# Fitting a helical minibinder to the loops of CheD

How does a helix grip a surface made mostly of loops? This site on the chemoreceptor glutamine deamidase CheD, from Thermodesulfobacteriota, mixes greasy side chains with exposed backbone. A binder has to cover the former while offering hydrogen bonds to the latter.

Target sequence: MIVEKGQFQITNSKGEILETEALGSCVALVARDREAGIYGLWIFVLPAERILTKRVPGTTSMFFASEGIDEFLNSLEEAGVSRERLEFFVAGGARFLEAPTIFDLGGVNTSMIRKLLRDRNLSLKGERCGLPFPCRVKINPKGDEIIFKISGEEEEKW

Starting minibinder, 80 residues: MKTALKEFKKLFKEARKQLKKIQKKAKKDPDEVRKLIFVISYDQNELYDKHPLTREEKEEIVKEMKEFAKEYEKLMKKKQ

A model of the two together, with the target as the first chain:
Amino acid sequence: MIVEKGQFQITNSKGEILETEALGSCVALVARDREAGIYGLWIFVLPAERILTKRVPGTTSMFFASEGIDEFLNSLEEAGVSRERLEFFVAGGARFLEAPTIFDLGGVNTSMIRKLLRDRNLSLKGERCGLPFPCRVKINPKGDEIIFKISGEEEEKW
Amino acid sequence: MKTALKEFKKLFKEARKQLKKIQKKAKKDPDEVRKLIFVISYDQNELYDKHPLTREEKEEIVKEMKEFAKEYEKLMKKKQ
């Protein structure tokens, strides 16, 4: 199953494979409860809703890191995760090398999700952000596999 | 790629036009420019996802970003 921008999906050890399309400045947040065998994948596009004025009509709270994170966490808990067992991974937030900082949406997205997790006493186990090219994430729950792929490079397993 | 680079150049041409339209607001409230920059970044991200860029194309895009940043900095400094 492809998880779209501004959406999330939750799967389990017998469930579907979850994967992203290419992630530019968007960030994928991966959650894993290894004991429960439950995995979440969420893709957000912008750090907060108040930043947009008009360009993307029909967006939901899940397009924004600050507005969407609690719905993601609540949905994971409803699926049976234990907050104490949750492991988090982030990927994406690509950036152009030597670009001015005012165009660093990838960095802003990455900083926001780090802050949101820290504020909730949740920690990152892994991070692959800020690379100068797009990446993809794939979750294969049957094998307990979280796979990070950089365009044109070998896969990295978490 | 001529299509991808053409689309990026069109994006920044429109961005400069919008910056000129909001100049008075931008000097009083920098959040107006920040909102414009995030919209531009979102639109460029959509193009980036659709079209892999060569190193040469990325360098051209960074030049466009730097030119916009210079215009932005001149605008913000004149109210100091």

All structures and binding outcomes here are computed, not measured. Mutations are always in the binder, and each trial is compared with the parent sequence, the best design so far.

## The second helix and its neighbors

Trial 1. What comes of Y to V at position 42, N to E at 45 and V to M at 62? The tyrosine touches target V45 and V56, the asparagine hydrogen-bonds to target S25, and the valine meets target F96 and E98.

Prediction: The variant underperforms in silico. No reliable binding pose emerges, so contacts cannot identify the cause.

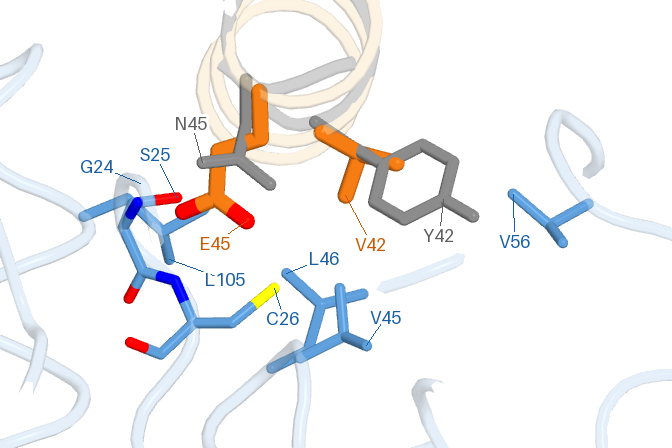
N to E at 45 and Y to V at 42, overlaid on the parent pose near target S25, V45 and V56, with old side chains gray, new ones orange and target residues blue. Dashes in these pictures mark polar contacts in a single prediction; some don't hold up in repeat predictions, and the text doesn't count them.

Trial 2. How about F to Y at position 38, S to G at 41 and M to F at 65? The phenylalanine contacts target I51, L105 and V108, the serine target L105, and the methionine target F96, A99, P100 and F103.

Prediction: These mutations are expected to hurt, and the binder's placement is uncertain. Glycine may destabilize the helix.

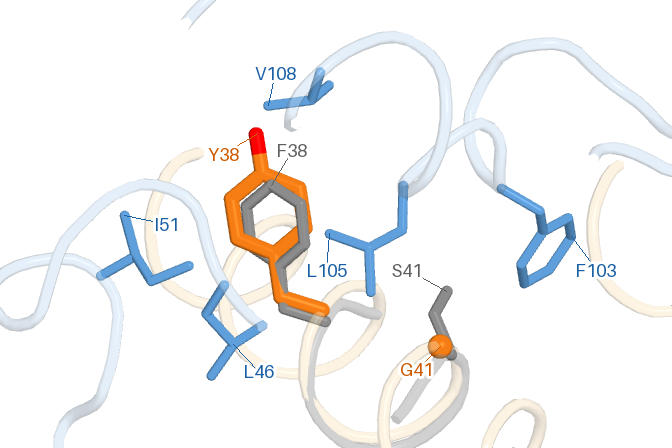
F to Y at 38 and S to G at 41, near target I51, L105 and V108.

Trial 3. What about F to T at position 38, S to N at 41 and Q to I at 44? The first two share target L105, while the glutamine only grazes target F96.

Prediction: This is a far better predicted binder and becomes the parent sequence. Binder T38 keeps target I51. Binder N41 hydrogen-bonds to the backbone of target I102 and touches target F103 and L105, while binder I44 lies against target F96 and F103. Pairing a backbone bond with nonpolar cover plausibly explains the gain, though no mutation is tested alone.

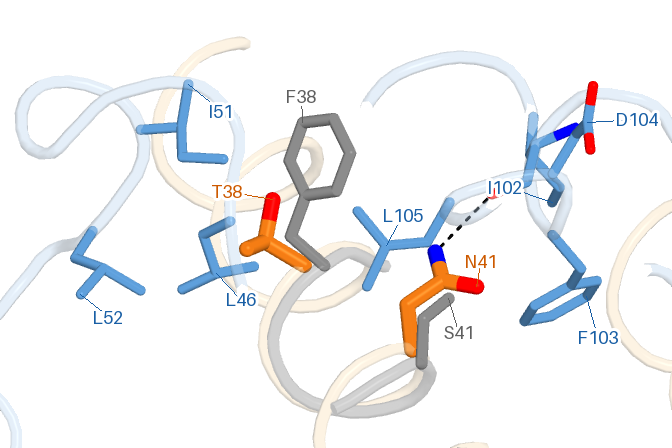
F to T at 38 and S to N at 41, near target I51, I102, F103 and L105.

## The aromatic patch and its rim

Trial 4. What follows from Y to A at position 48 and M to F at 65? The tyrosine touches target G24, F96, F133 and P134 and bonds to the target backbone at P132 and F133. The methionine covers target F96, P100 and F103.

Prediction: The pair is expected to hurt. Binder F65 keeps those partners, but A48 hardly reaches the target. Losing the tyrosine's ring and hydroxyl is the likelier cost.

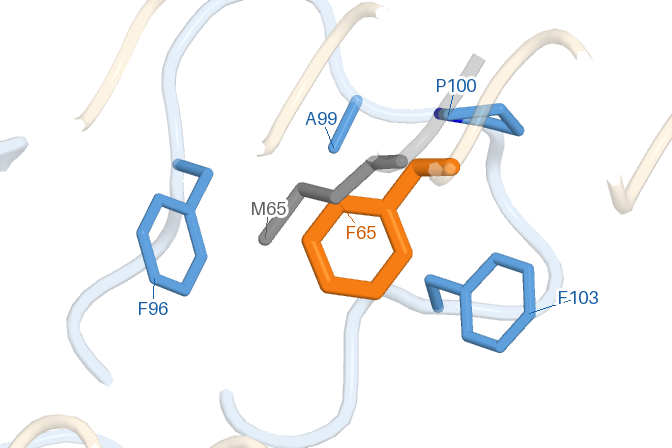
M to F at 65, beside target F96, P100 and F103.

Trial 5. How do T to Y at position 38, F to A at 68 and A to L at 69 fare? The threonine touches target I51, the phenylalanine target I102 and F103, and the alanine target P100.

Prediction: They give a far poorer predicted binder. Binder Y38 adds target P47 and binder L69 adds target I102, which position 68 loses. The additions may not compensate for the missing ring.

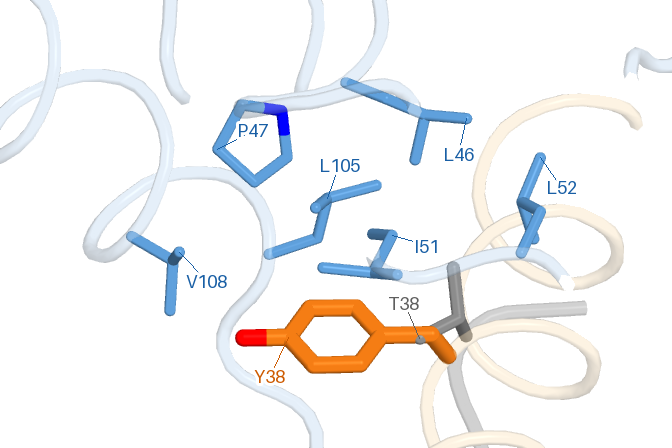
T to Y at 38, near target P47 and I51.

## Polar contacts along the second helix

Trial 6. What happens with N to M at position 41 and D to M at 49? The asparagine bonds to the backbone of target I102. The aspartate forms a salt bridge with target K5 and bonds to the backbone of target G24.

Prediction: The design underperforms badly in silico. Binder M41 rests on target I102, F103 and L105, and binder M49 on target A22, L23, G24 and P134. Methionine cannot reproduce the polar bonds, and binder K58 also loses target F96 and P132. Any of these losses could contribute.

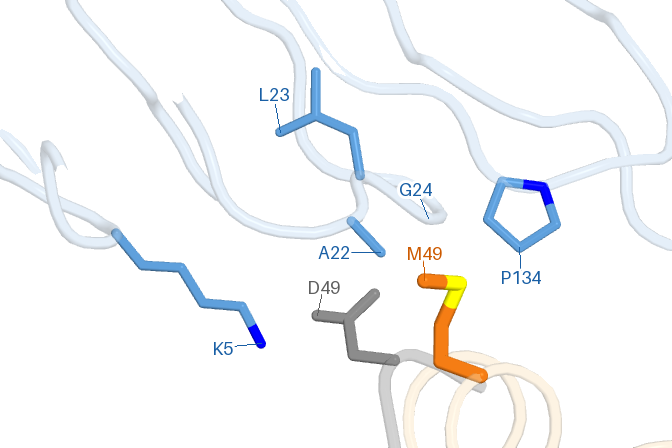
D to M at 49, near target K5, A22 and G24.

Trial 7. What of D to N at position 31, E to D at 32 and D to T at 49? The first two have no steady target partner, while the third holds target K5 and G24.

Prediction: The set is expected to help, and all three mutations carry forward. Binder T49 touches target A22, binder N45 gains a bond to the backbone of target G24, and binder F8 and M65 reach target F96 and A99, respectively. The salt bridge appears dispensable, perhaps offset by these gains.

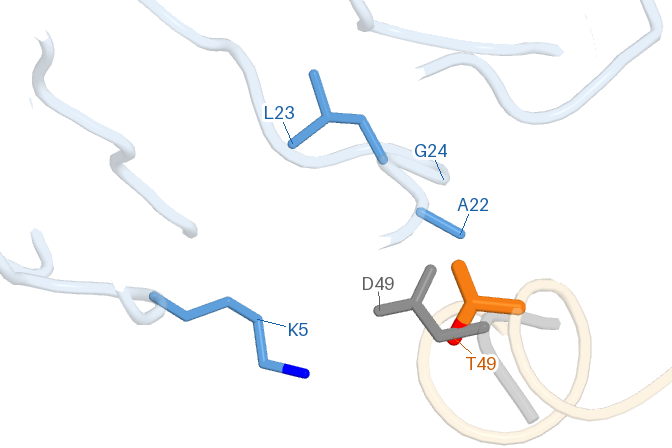
D to T at 49, near target K5, A22 and G24.

Trial 8. Where do N to Y at position 41, N to V at 45 and M to V at 65 lead? The asparagines bond to the target backbone, the first at I102 and the second at G24 and S25. The methionine spans target F96, A99, P100 and F103.

Prediction: The result is a much poorer predicted binder without a dependable pose. Removing both amides may leave target backbone groups unsatisfied.

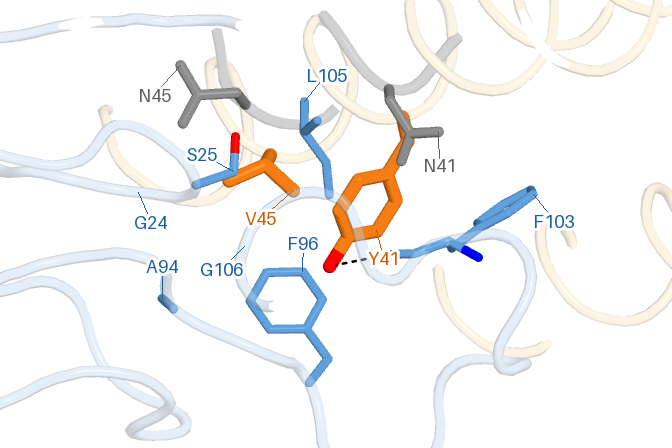
N to Y at 41 and N to V at 45, near target G24, S25, F103 and L105.

Trial 9. What is the effect of Y to L at position 42 and H to Y at 51? The tyrosine contacts target V45, L52 and V56, while the histidine, in a loop, makes no lasting contact.

Prediction: This variant outperforms the parent sequence in silico and replaces it. Binder L42 settles against target L46, while binder Y51 still lacks a steady partner. Leucine may fit this aliphatic patch more easily, but the contacts do not clearly explain the gain.

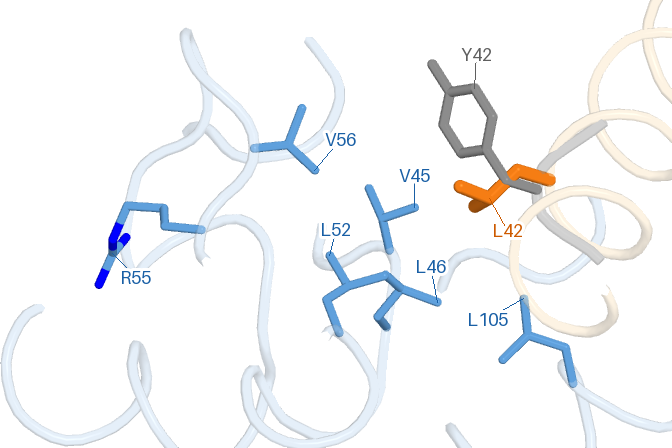
Y to L at 42, among target V45, L46, L52 and V56.

Trial 10. How about N to D at position 31, N to S at 45 and I to V at 61? Binder N31 now touches target T53, binder N45 bonds to target S25, and binder I61 meets target F96.

Prediction: Predicted binding is about the same, so the parent sequence stays. Binder D31 loses its contact and binder V61 keeps target F96. Binder S45 still bonds to both backbone and side chain of target S25, suggesting that a small hydroxyl can stand in for the amide.

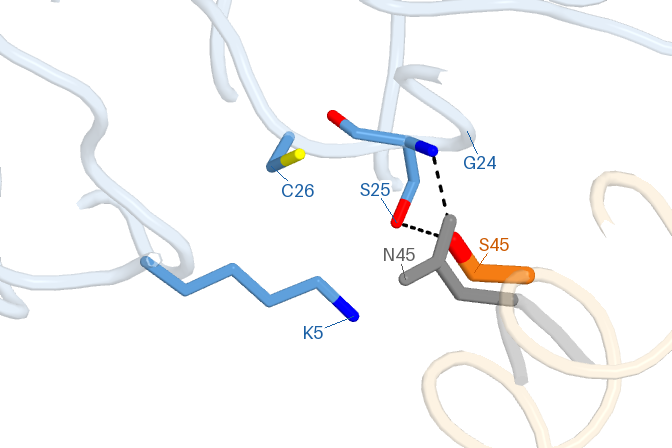
N to S at 45, beside target G24 and S25.

Trial 11. What comes of N to H at position 45 and L to F at 53? The asparagine bonds to target S25, and the loop leucine just brushes target F96.

Prediction: This is a poorer predicted binder. Binder H45 adds target F96 and keeps the backbone bond to target S25 but loses the side-chain bond. Binder F53 makes no steady contact. The histidine ring may have the wrong geometry for this polar spot.

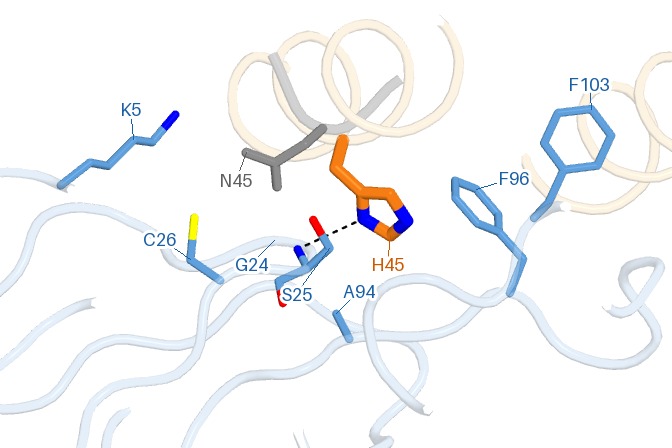
N to H at 45, near target G24, S25 and F96.

## The third helix and the shared target loop

Trial 12. How do E to Q at position 46, M to R at 65 and F to M at 68 fare? The glutamate pairs with target K5, the methionine covers target F96, A99, P100 and F103, and the phenylalanine meets target I102 and F103.

Prediction: They are expected to hurt greatly, and no convincing pose remains. Placing arginine's charge on a nonpolar surface is one plausible cause.

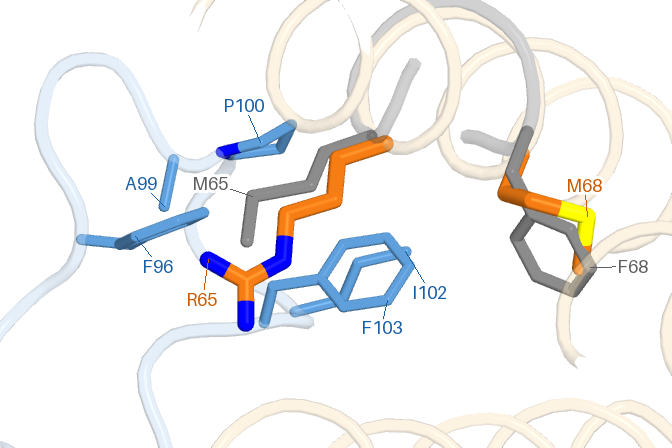
M to R at 65 and F to M at 68, near target F96, P100, I102 and F103.

Trial 13. What about N to F at position 41, K to N at 58 and I to F at 61? The asparagine and lysine bond to the target backbone at I102 and P132, respectively. The lysine and isoleucine both touch target F96.

Prediction: The variant underperforms severely in silico and cannot be placed reliably. Lost hydrogen bonds and crowding by the new rings could both matter.

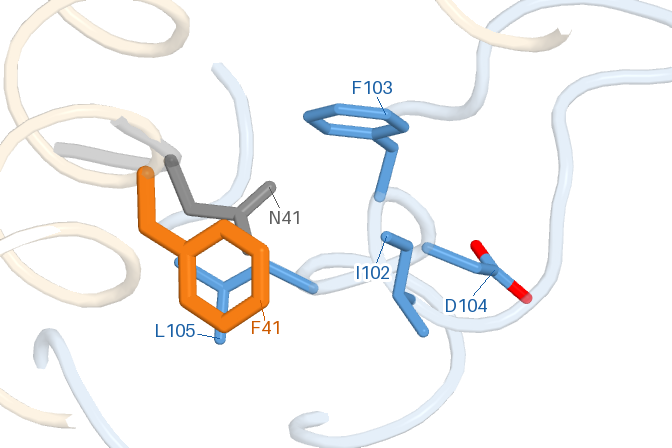
N to F at 41, beside target I102, F103 and L105.

Trial 14. What follows from R to I at position 34, T to W at 38 and F to M at 68? The arginine touches target I51, the threonine now meets target L46 and L52, and the phenylalanine covers target I102 and F103.

Prediction: The combination is expected to hurt. Binder W38 spreads over target L46, I51, L105 and V108, but binder I34 scarcely reaches target I51 and binder M68 loses target I102. Broader coverage in one place may not repay losses elsewhere.

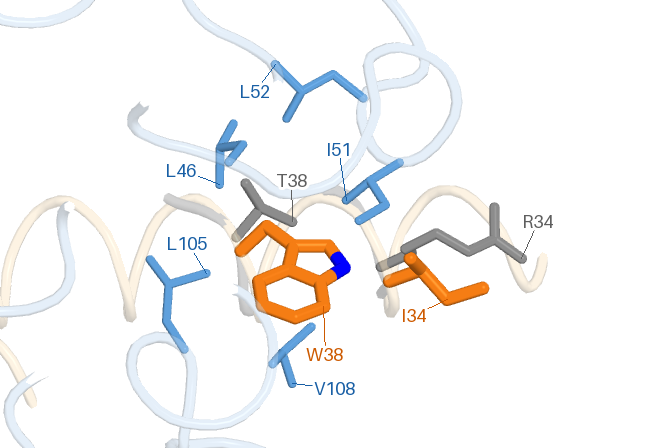
T to W at 38 and R to I at 34, near target L46, I51 and L105.

Trial 15. What happens with R to W at position 34, F to W at 68 and A to I at 69? Their target partners are I51 for the arginine, I102 and F103 for the phenylalanine, and P100 for the alanine.

Prediction: A far poorer predicted binder results. Binder I69 reaches target P100, I102 and F103, but binder W34 has no steady partner and binder W68 loses target I102. The salt bridge from binder K66 to target E98 also disappears. Added bulk may shift the third helix.

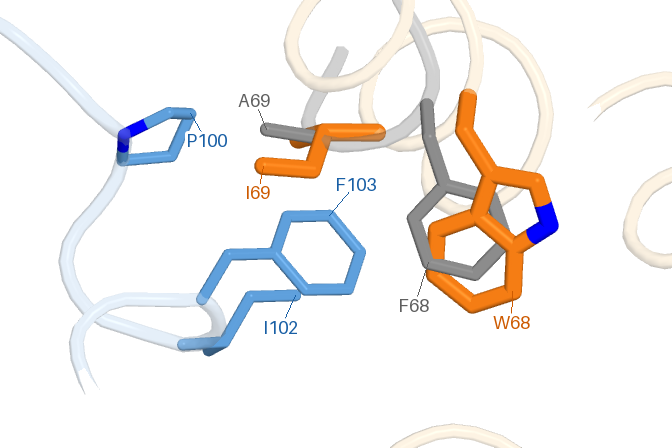
A to I at 69 and F to W at 68, beside target P100, I102 and F103.

## The first helix and the interface edges

Trial 16. Where do F to H at position 12, R to K at 34 and Y to W at 48 lead? The phenylalanine touches target F103, the arginine touches target I51, and the tyrosine bonds to the target backbone at P132 and F133.

Prediction: The design underperforms in silico. Binder H12 and K34 make little or no contact. Binder W48 nestles among target A94, R95, F96, P132, F133 and P134 without the backbone bonds, which suggests that tyrosine's hydroxyl matters.

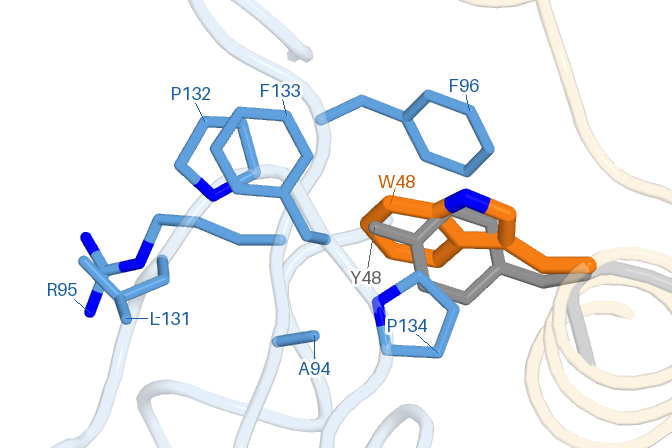
Y to W at 48, among target F96, P132, F133 and P134.

Trial 17. What of F to H at position 12, N to H at 41 and L to M at 53? The phenylalanine rests on target F103, the asparagine bonds to the backbone of target I102, and the leucine skims target F96.

Prediction: These mutations are expected to hurt substantially. Binder H41 bonds to the target backbone at I102 and F103, and binder M53 meets target F96. However, binder H12, L42 and K58 lose target F103, L46 and F96, respectively. Keeping a hydrogen bond may not suffice if the surrounding fit suffers.

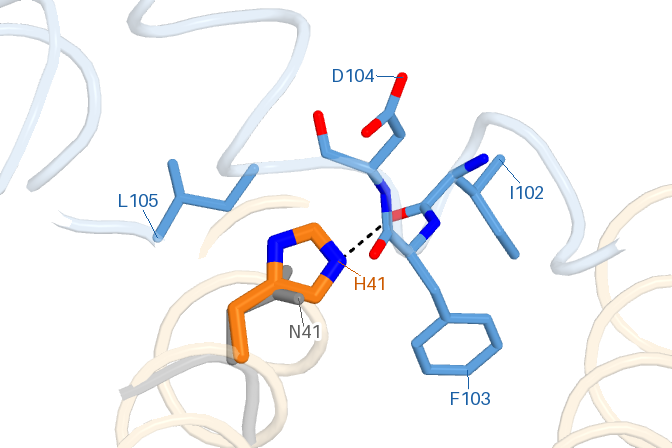
N to H at 41, beside target I102, F103 and L105.

Trial 18. How do R to E at position 34 and E to M at 46 fare? The arginine lies against target I51, and the glutamate forms a salt bridge with target K5.

Prediction: The variant roughly ties in silico, and the parent sequence stays. Binder E34 gains a salt bridge with target R50, while binder M46 has no steady contact. The changes may cancel, or neither bridge may matter much.

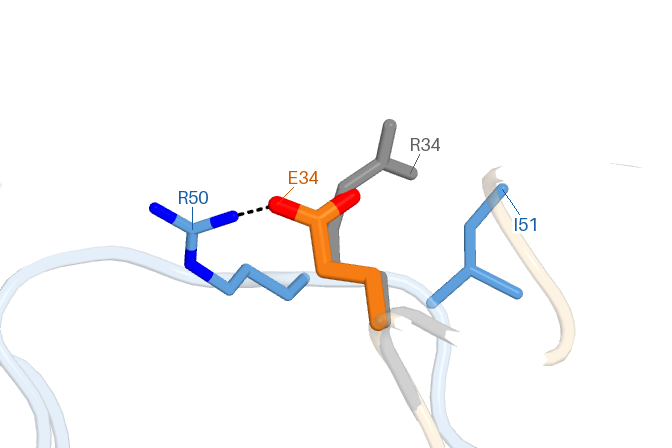
R to E at 34, near target R50 and I51.

## What CheD wants from a binder

The best design comes from trial 9 and is a far better predicted binder than the start. It combines the mutations of trials 3, 7 and 9, carrying N31, D32, T38, N41, L42, I44, T49 and Y51.

Final sequence: MKTALKEFKKLFKEARKQLKKIQKKAKKDPNDVRKLITVINLDINELYTKYPLTREEKEEIVKEMKEFAKEYEKLMKKKQ

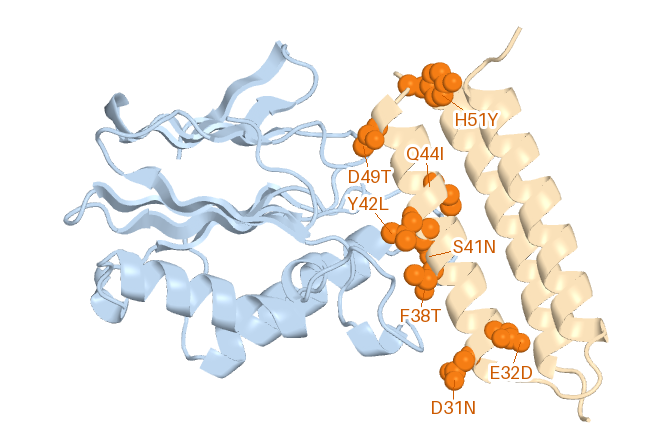
The final complex, with the target pale blue, the binder pale orange and side chains that differ from the start as orange spheres.

The predictions favor nonpolar cover for target F96, P100, I102 and F103, supplied by binder F12, I44, I61, M65, F68 and A69. Alongside it, they favor side chains that hydrogen-bond to the target backbone: asparagine at position 41, asparagine or serine at 45, tyrosine at 48 and lysine at 58. Threonine at 38 and leucine at 42 suit the patch around target L46, while salt bridges to target K5 look negotiable.

Because mutations come in groups, lessons about single positions remain inferences. With that caution, the predictions disfavor large rings at 38, bulky replacements at 41, and giving up tyrosine at 48, methionine at 65 or phenylalanine at 68. They favor well-placed hydrogen bonds in a snug nonpolar setting over extra bulk.